# Nanobody mutations against a Deinococcus phage-related protein

The target is a phage-related protein from Deinococcus, or possibly one domain of it.

Target sequence: MSFRLHLARLPDRLDTPRPLLIDDFLAMAHAGKQTCLRAVVEMCADLHENGMASRYIKHLGGPLYELKKRASDGGARVYFFRYGQDFVLVHAECKTQDQADQHLLYEALNVIEALEGHQPVLETRR

Starting nanobody, numbered sequentially like the target: QVQLVETGGGLVQPGGSLRLSCTASGFTFSSYFMTWYRQAPGKQRELVAVIAHIDGSTNYTDSVRGRFTISRDNTKNMVYLQMNSLKPEDTAVYYCNVAGGDSWGQGTQVTVSS

The two are predicted to dock like this:
């Protein structure tokens, strides 16, 4: 059994061609954060396969959740929220400290607010 | 145990094209981001491209953006790299992998030479 995942884009940026998470991935790769990248990928795969039963989930408050796993490069994080039976992944990061980057949390909350007020731009095309 | 088999490399002139293929097994392919890396002699392996399993979103290192296209077929557990407008600087052994993976295949040699 698997659960549907979506990658968030900022809805107010008309010329943004890529989801936020895929840019975060490239940034971590360029920074040489290979163990964080592996952790992010493993956590996303676990969420895809197990949903809210995933062992990496922490609730951050309100609608916001994270996947969290320690790696040699730092603390790997994926920020997400629930959308019906699906999950929306917003940002990933590799932290050397235990606190989330406040800018990333702010952007995740902005995506959630936009979905509540507007039609989401979250569908995967065939 | 992850297994990755890269094919499609060869010798090509500058401006030419090649299509690389990767067959993956030993993991749930449809649940993972997939990547292409390359390694020139005496250099570190570098990321070339990434593709998400979720919506097919892609990203590329700047040196190949606009020339290379990564794609995947989840029904066949295959990843592809279409390489156009090839340059001598693209000469390397190319590897596919799960993103962040540390198990590597043999790779496939791409040589761009005038």
């Amino acid at each position: 059994m698997s659960f549907r995942l979506h990658l968030a884009r900022l809805p107010d940026r008309l010329d943004t061609p890529r989801p936020l998470l895929i840019d975060d991935f490239l940034a971590m790769a360029h920074a040489g954060k290979q163990t964080c990248l592996r952790a992010v990928v493993e956590m996303c795969a676990d969420l895809h396969e197990n949903g809210m039963a995933s062992r990496y989930i922490k609730h951050l408050g309100g609608p916001l959740y994270e996947l969290k796993k320690r790696a040699s490069d730092g603390g790997a994080r994926v920020y997400f929220f629930r959308y019906g039976q699906d999950f929306v992944l917003v940002h990933a990061e590799c932290k050397t400290q235990d606190q989330a980057d406040q800018h990333l949390l702010y952007e995740a909350l902005n995506v959630i607010e936009a979905l509540e007020g507007h039609q989401p731009v979250l569908e995967t095309r065939r | 145990q992850v297994q990755l088999v890269e094919t499609g490399g060869g010798l090509v002139q500058p401006g030419g094209s090649l299509r690389l293929s990767c067959t993956a097994s030993g993991f749930t392919f449809s649940s993972y981001f997939m990547t292409w890396y390359r390694q020139a002699p005496g250099k570190q392996r570098e990321l070339v491209a990434v593709i998400a399993h979720i919506d097919g979103s892609t990203n590329y290192t700047d040196s190949v953006r606009g020339r290379f296209t990564i794609s995947r077929d989840n029904t066949k557990n295959m990843v592809y790299l279409q390489m156009n407008s090839l340059k001598p600087e693209d000469t390397a052994v190319y590897y596919c992998n799960v993103a962040g993976g540390d198990s590597w295949g043999q790779g496939t040699q791409v040589t761009v030479s005038s």

All structures are computed, and whether a mutation strengthens, weakens or maintains binding is predicted rather than measured.

## Mutant 1: Ser57 to Leu

The binder's Ser57, in CDR2, rests against Pro19 in a target loop. Is binding lost with Leu here?

Result: Yes, predicted binding declines, and the starting design remains the running best. The mutant cannot be placed reliably on the target. Leucine may be too bulky for the space beside the proline.

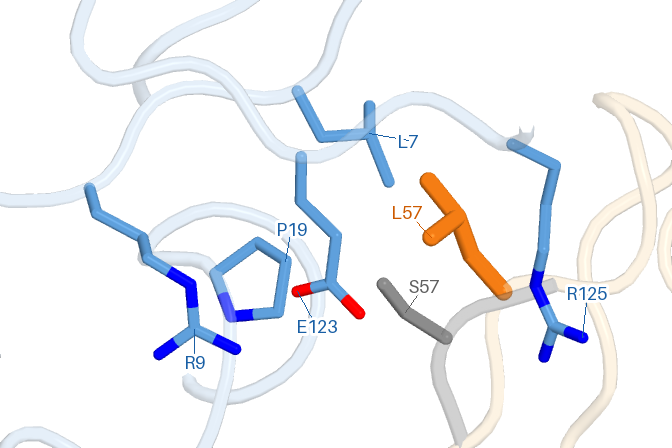
Ser57 to Leu near target Leu7, Arg9 and Pro19, with the old side chain gray, the new one orange and target residues blue. Here and below, any dashes link polar atoms that lie close in one sampled model; the description keeps to bonds found in a majority of the models.

## Mutant 2: Asp55 to Asn

The binder's Asp55, in CDR2, touches Leu7 on a target strand. Is the Asn mutant a weaker or stronger partner?

Result: Weaker, the prediction suggests, so Asp55 stays. No dependable binding position emerges. Asparagine is similar in size but neutral, so the negative charge may matter, although the leucine contact would not explain why.

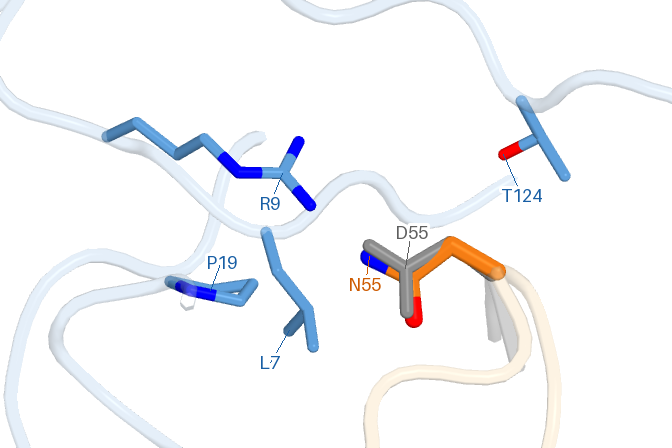
Asp55 to Asn, laid onto the earlier pose, near target Leu7, Arg9 and Pro19.

## Mutant 3: Ser57 to Ala and Asp102 to Glu

The binder's Ser57 touches target Pro19, while Asp102 in CDR3 forms a salt bridge with target Arg38. Would you expect these mutations to destabilise the complex?

Result: No, the modelled complex is stabilised, and this becomes the running best. Ala57 still meets Pro19, Glu102 lies against Arg38 while keeping the bridge, and the binder's Phe33 reaches target Val41. Alanine may suit the nonpolar proline, and glutamate has more reach, but neither can be credited alone.

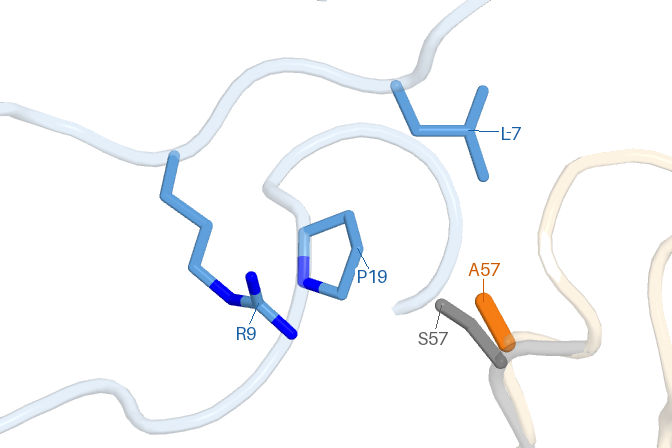
Ser57 to Ala near target Leu7, Arg9 and Pro19.

## Mutant 4: Ser31 to Asp and Tyr32 to Leu

In the binder's CDR1, Ser31 touches target Ala45 and hydrogen-bonds to His48 and Glu49. Tyr32 lies against target Val41 and Ala45. Is binding lost when both change?

Result: No, predicted binding improves, and both mutations join the running best. Asp31 has no lasting contact, Leu32 meets target Cys44, and Phe33 loses target Val41. The binder's Phe29 now touches target His48, and Asp55 forms a salt bridge with target Arg9. A small repositioning may outweigh the lost hydrogen bonds, though either mutation could be responsible.

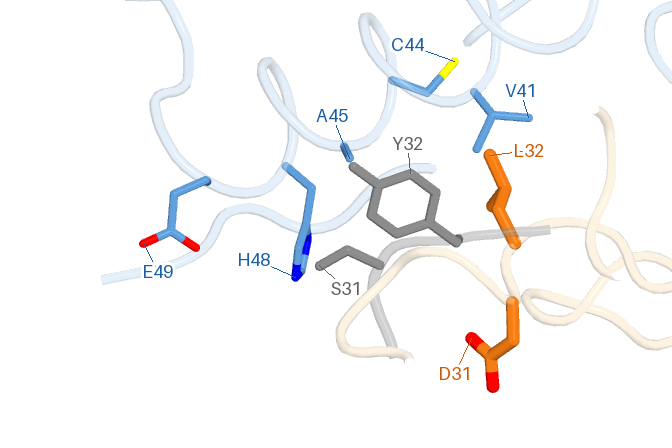
Ser31 to Asp and Tyr32 to Leu beside target Val41, Cys44, Ala45, His48 and Glu49.

## Mutant 5: Leu32 to Phe

The binder's Leu32 sits against Cys44 on a target helix. Does Phe make a weaker or stronger partner?

Result: Much weaker in the prediction, so Leu32 stays. The binding arrangement becomes uncertain. A rigid ring may fit poorly in the current interface, but size alone is an incomplete explanation, since the starting design accommodated tyrosine.

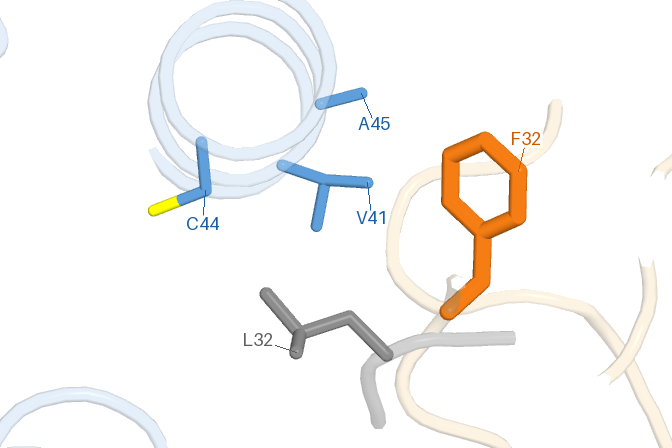
Leu32 to Phe beside target Val41, Cys44 and Ala45.

## Mutant 6: Phe33 to Tyr and Asn59 to Arg

The binder's Phe33, in CDR1, contacts target Leu21, Ile22 and Phe25. Asn59, in CDR2, touches target Arg18, Ile22 and Leu26 and hydrogen-bonds to Asp23. Would you expect this pair to destabilise the complex?

Result: Yes, severe destabilisation is predicted, and both are dropped. No reliable placement is found. Tyrosine could push a hydroxyl into a hydrophobic patch, or arginine could be repelled by target Arg18. Their effects cannot be separated.

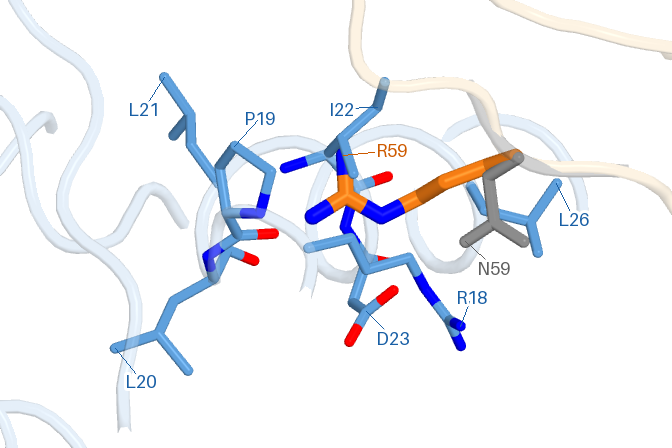
Asn59 to Arg, laid onto the earlier pose, near target Arg18, Ile22, Asp23 and Leu26.

## Mutant 7: Asp55 to Asn

In the current running best, the binder's Asp55 forms a salt bridge with Arg9 in a target loop. Is binding lost with Asn in this setting?

Result: Yes, predicted binding falls sharply, and Asp55 is retained. The mutant has no well-defined position on the target. A neutral amide cannot form a salt bridge, which probably accounts for the loss.

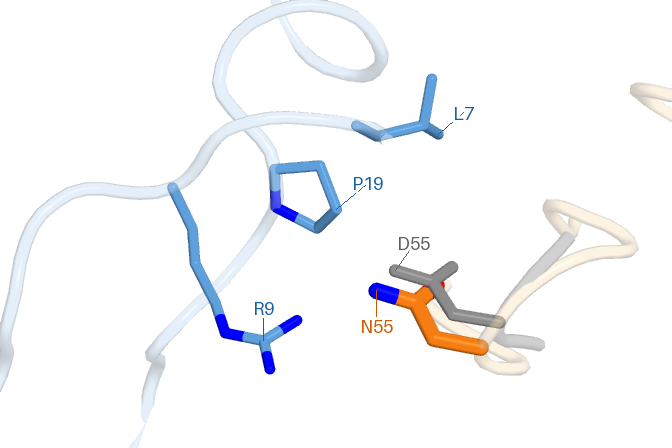
Asp55 to Asn near target Leu7, Arg9 and Pro19.

## Mutant 8: Glu102 to Asn

The binder's Glu102 lies along Arg38 on a target helix and pairs with its charge. Is the Asn mutant a weaker or stronger partner?

Result: Apparently neither, as predicted binding is about the same, and Glu102 stays. Asn102 loses the salt bridge but still rests against Arg38. In this design, that contact may be enough.

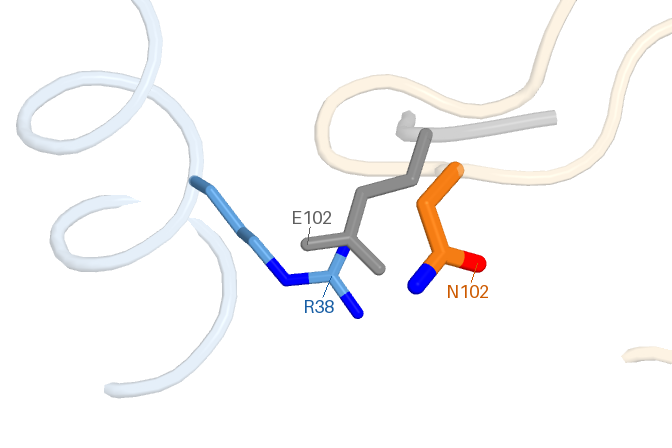
Glu102 to Asn beside target Arg38.

## Mutant 9: Val50 to Leu and Ala99 to Trp

The binder's Val50, in CDR2, touches target Ile22 and Phe25. Ala99, in CDR3, also meets Phe25. Would you expect these larger side chains to destabilise the complex?

Result: Yes, the modelled complex is far less stable, and neither is kept. Its geometry becomes unreliable. Both mutations add bulk around target Phe25, so crowding is plausible, though the blame cannot be assigned to one.

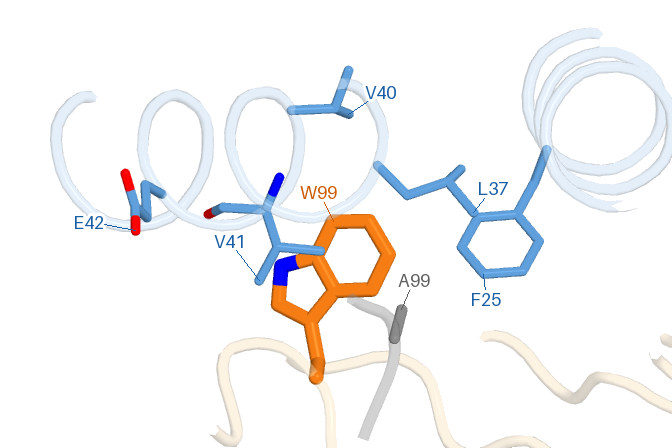
Ala99 to Trp, laid onto the earlier pose, near target Phe25, Leu37, Val40 and Val41.

## Mutant 10: Thr58 to Ser

The binder's Thr58, in CDR2, only grazes target Arg18 and Ile22. Is binding lost with Ser?

Result: No, predicted binding is roughly preserved, and the running best is unchanged. Ser58 grazes the same residues, while the binder's Asn59 loses target Ile22. Threonine's extra methyl group probably contributes little.

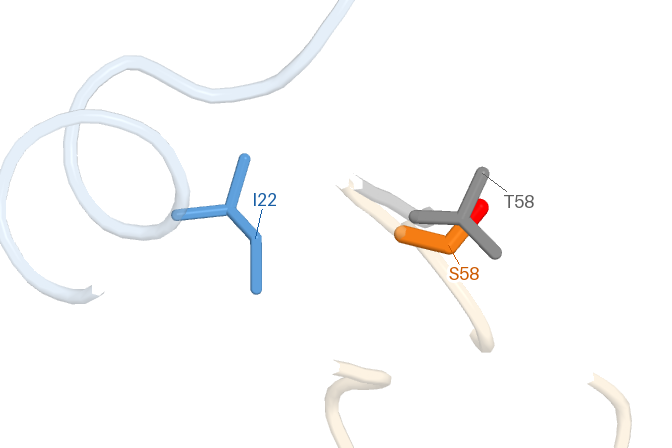
Thr58 to Ser near target Ile22.

## Mutant 11: Asp55 to Gly

Glycine removes the binder side chain that pairs with target Arg9. Does that make a weaker or stronger partner?

Result: Weaker, by prediction, so Asp55 remains. Gly55 makes no persistent contact. The binder's His53 picks up target Arg125, but this apparently does not make up for the salt bridge.

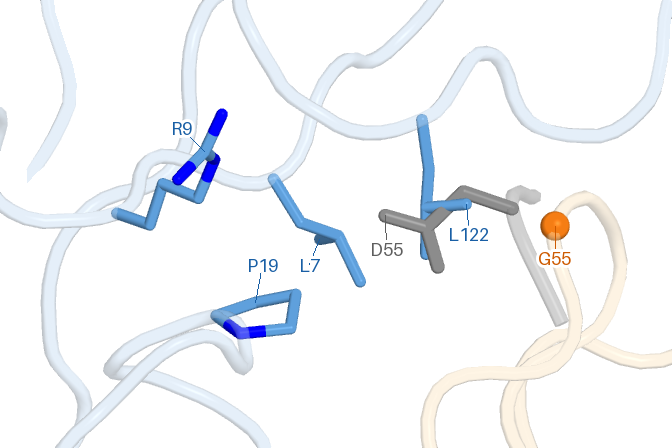
Asp55 to Gly near target Leu7, Arg9 and Pro19.

## Mutant 12: Phe29 to Val

The binder's Phe29, in CDR1, contacts target Leu5, Ala45 and His48. Would you expect Val to destabilise the complex?

Result: No, the complex is predicted to be more stable, and Val29 enters the running best. Valine merely brushes His48, but the binder's Ser30 gains target Ala45 and Leu32 gains target Val41. Removing the ring may let CDR1 settle against the helix.

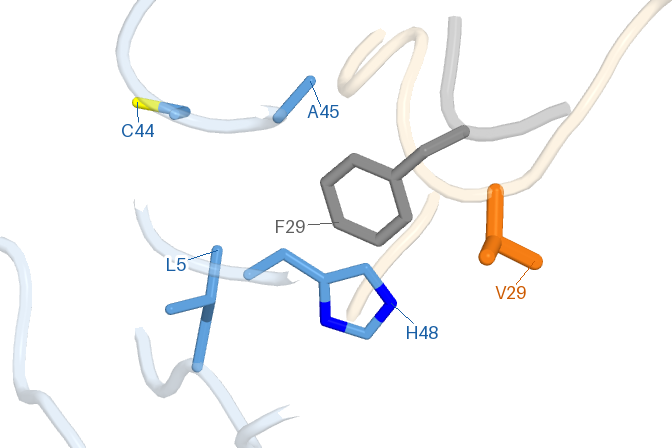
Phe29 to Val near target Leu5, Cys44, Ala45 and His48.

## Mutant 13: Gly100 to Met

The binder's Gly100, in CDR3, lightly touches target Gln34, Leu37 and Arg38. Is binding lost with Met?

Result: Yes, predicted binding drops steeply, and Gly100 stays. Met100 lies against target Val41 and Glu42, and the binder's Ala99 also reaches Val41. These gains do not explain the decline. Perhaps the loop needs glycine's small size or backbone freedom.

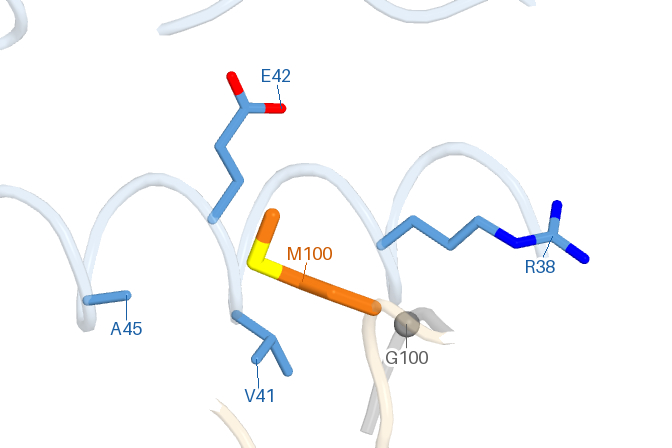
Gly100 to Met, with the old binder laid onto the new pose, near target Arg38, Val41, Glu42 and Ala45.

## Mutant 14: Glu102 to Asn

With Val29 now in place, the binder's Glu102 still touches target Arg38 and forms its salt bridge. Does Asn make a weaker or stronger partner here?

Result: Weaker, the modelling indicates, so Glu102 is kept. Asn102 hardly reaches Arg38, and the binder's Ser30 loses target Ala45. Mutant 8 kept close contact with Arg38 and held level, so the cost may come from losing contact and charge together.

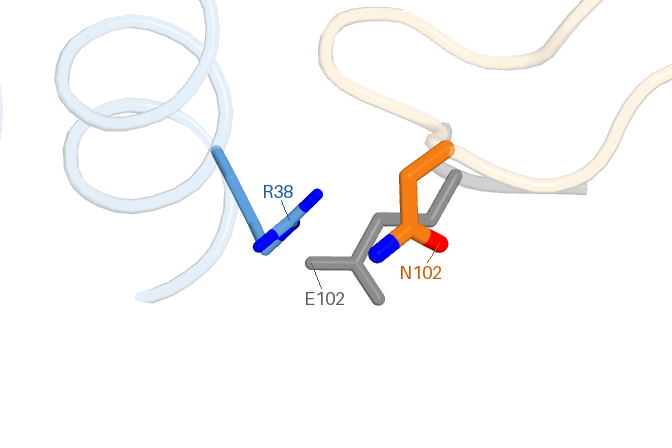
Glu102 to Asn near target Arg38.

## Mutant 15: Val29 to Tyr and Leu32 to Gly

The binder's Val29 skims target His48, while Leu32 rests on target Val41 and Cys44. Would you expect these mutations to destabilise the complex?

Result: Yes, a large loss of stability is predicted, and both are discarded. Neither new residue holds a contact, and Ser30 loses target Ala45, although Asp55 gains target Leu7. Losing leucine's hydrophobic surface, restoring a ring at 29, or both may unseat CDR1.

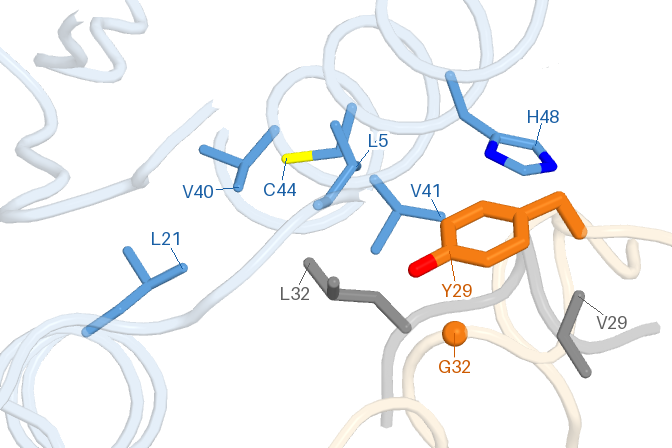
Val29 to Tyr and Leu32 to Gly near target Leu5, Val41, Cys44 and His48.

## Mutant 16: His53 to Ile

The binder's His53, in CDR2, has no consistent contact with the target. Is binding lost with Ile?

Result: No, predicted binding is gained, making this the running best. Ile53 has no consistent contact either, so the contacts offer no explanation. An effect on the shape of CDR2 is one possibility.

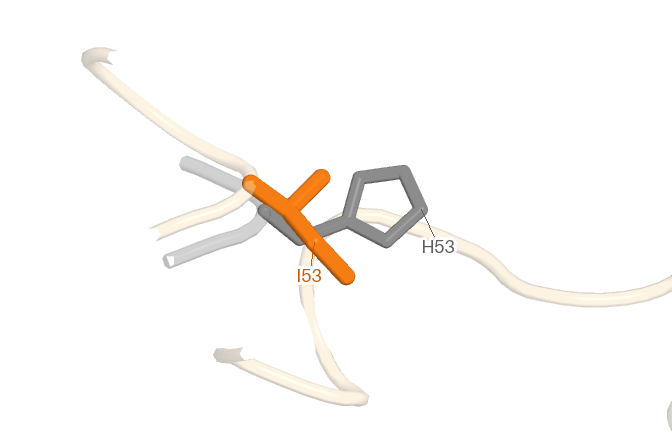
His53 to Ile, with no target residue close enough to be drawn.

## Mutant 17: Asp31 to Tyr and Ala52 to Ser

The binder's Asp31 grazes target Val41, and Ala52 in CDR2 grazes target Leu7 and Ile22. Is this mutant a weaker or stronger partner?

Result: Neither, according to the prediction, and the running best stands. Both new residues keep the same faint contacts, while the binder's Ser30 loses target His48 and framework Leu47 loses target Phe25. Positions 31 and 52 seem tolerant, unless opposing effects cancel.

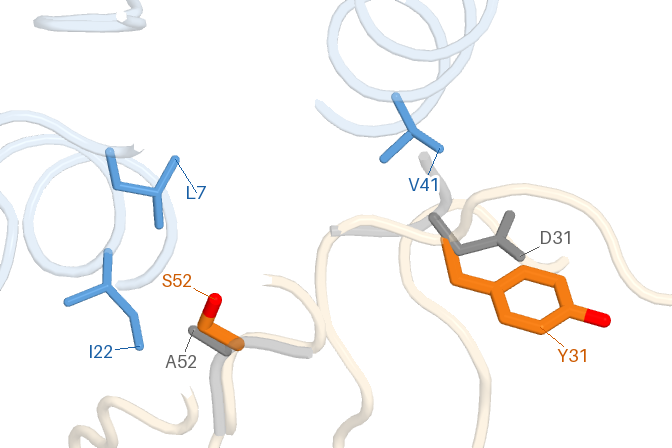
Asp31 to Tyr and Ala52 to Ser near target Leu7, Ile22 and Val41.

## Mutant 18: Asp55 to Thr

The binder's Asp55 remains paired with target Arg9. Would you expect Thr to destabilise the complex?

Result: Yes, the computed complex is greatly destabilised, so Asp55 stays. No convincing binding position is found. Like asparagine and glycine, threonine is neutral, which points to charge as the feature that matters.

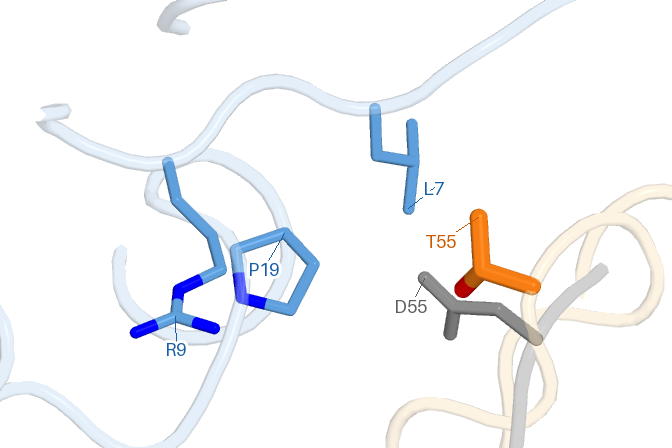
Asp55 to Thr near target Leu7, Arg9 and Pro19.

## Mutant 19: Val50 to Ile

The binder's Val50 sits against Ile22 and Phe25 on a target helix. Is binding lost with Ile?

Result: Yes, predicted binding declines, and Val50 is kept. Ile50 holds Phe25 but loses Ile22. The binder's Thr35 and Leu47 lose target Phe25, and Ser30 loses target His48, although Tyr37 gains a hydrogen bond to target Gln34. The extra carbon may wedge the surfaces apart, consistent with the crowding suspected in mutant 9.

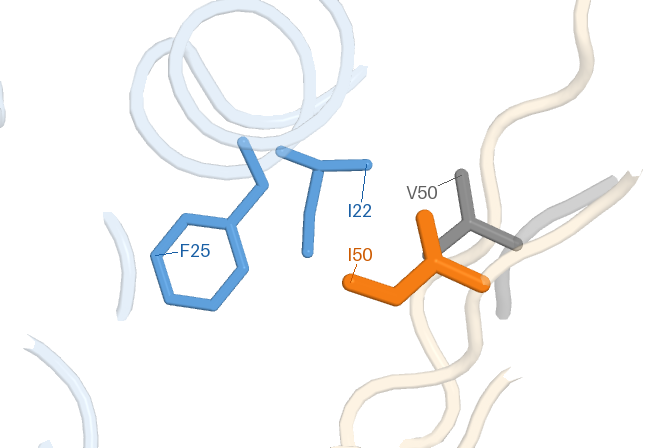
Val50 to Ile beside target Ile22 and Phe25.

## The overall best design

Mutant 16 is the overall best, with a confidently modelled interface and far better predicted binding than the start. It carries Phe29 to Val, Ser31 to Asp, Tyr32 to Leu, His53 to Ile, Ser57 to Ala and Asp102 to Glu.

Final sequence: QVQLVETGGGLVQPGGSLRLSCTASGFTVSDLFMTWYRQAPGKQRELVAVIAIIDGATNYTDSVRGRFTISRDNTKNMVYLQMNSLKPEDTAVYYCNVAGGESWGQGTQVTVSS

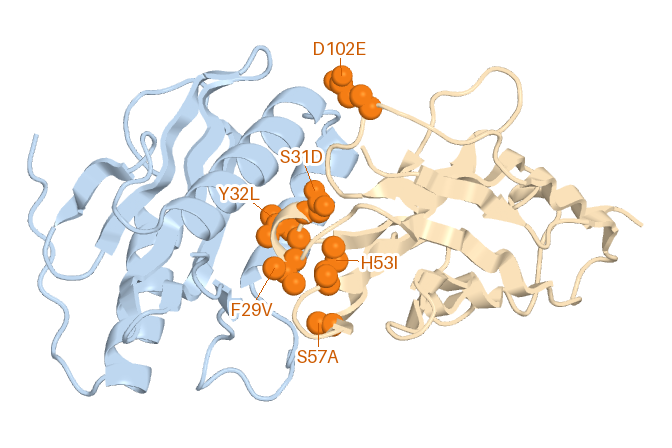
The final complex, with the target pale blue, the binder pale orange and side chains that differ from the start as orange spheres.

## What this target wants from a binder

The predictions favor a close hydrophobic fit around the target helix bearing Leu21, Ile22 and Phe25, supplied by the binder's Phe33, Thr35, Leu47, Val50 and Ala99. Beside this patch, the binder's Asn59 hydrogen-bonds to target Asp23, Ile54 covers target Leu5 and Leu7, and a small residue at 57 suits target Pro19.

They also favor acidic side chains facing the target's arginines. The clearest case is the binder's Asp55 opposite Arg9, where every neutral replacement fares worse. Glu102 opposite Arg38 matters in some settings more than others.

In CDR1, the preferred combination is Val29 with Leu32, which places the binder's Leu32 against target Val41 and Cys44, and Ser30 against target Ala45 and His48. Binder positions 31, 52 and 58 appear tolerant of the mutations tried, and Ile53 is favored for reasons that remain unclear.

The predictions argue against added bulk at binder positions 50, 57 and 100, against Phe in place of Leu32, and against combining Tyr33 with Arg59 or Tyr29 with Gly32. New contacts alone do not ensure better predicted binding, and a smaller side chain can help when it lets its neighbours reach the target.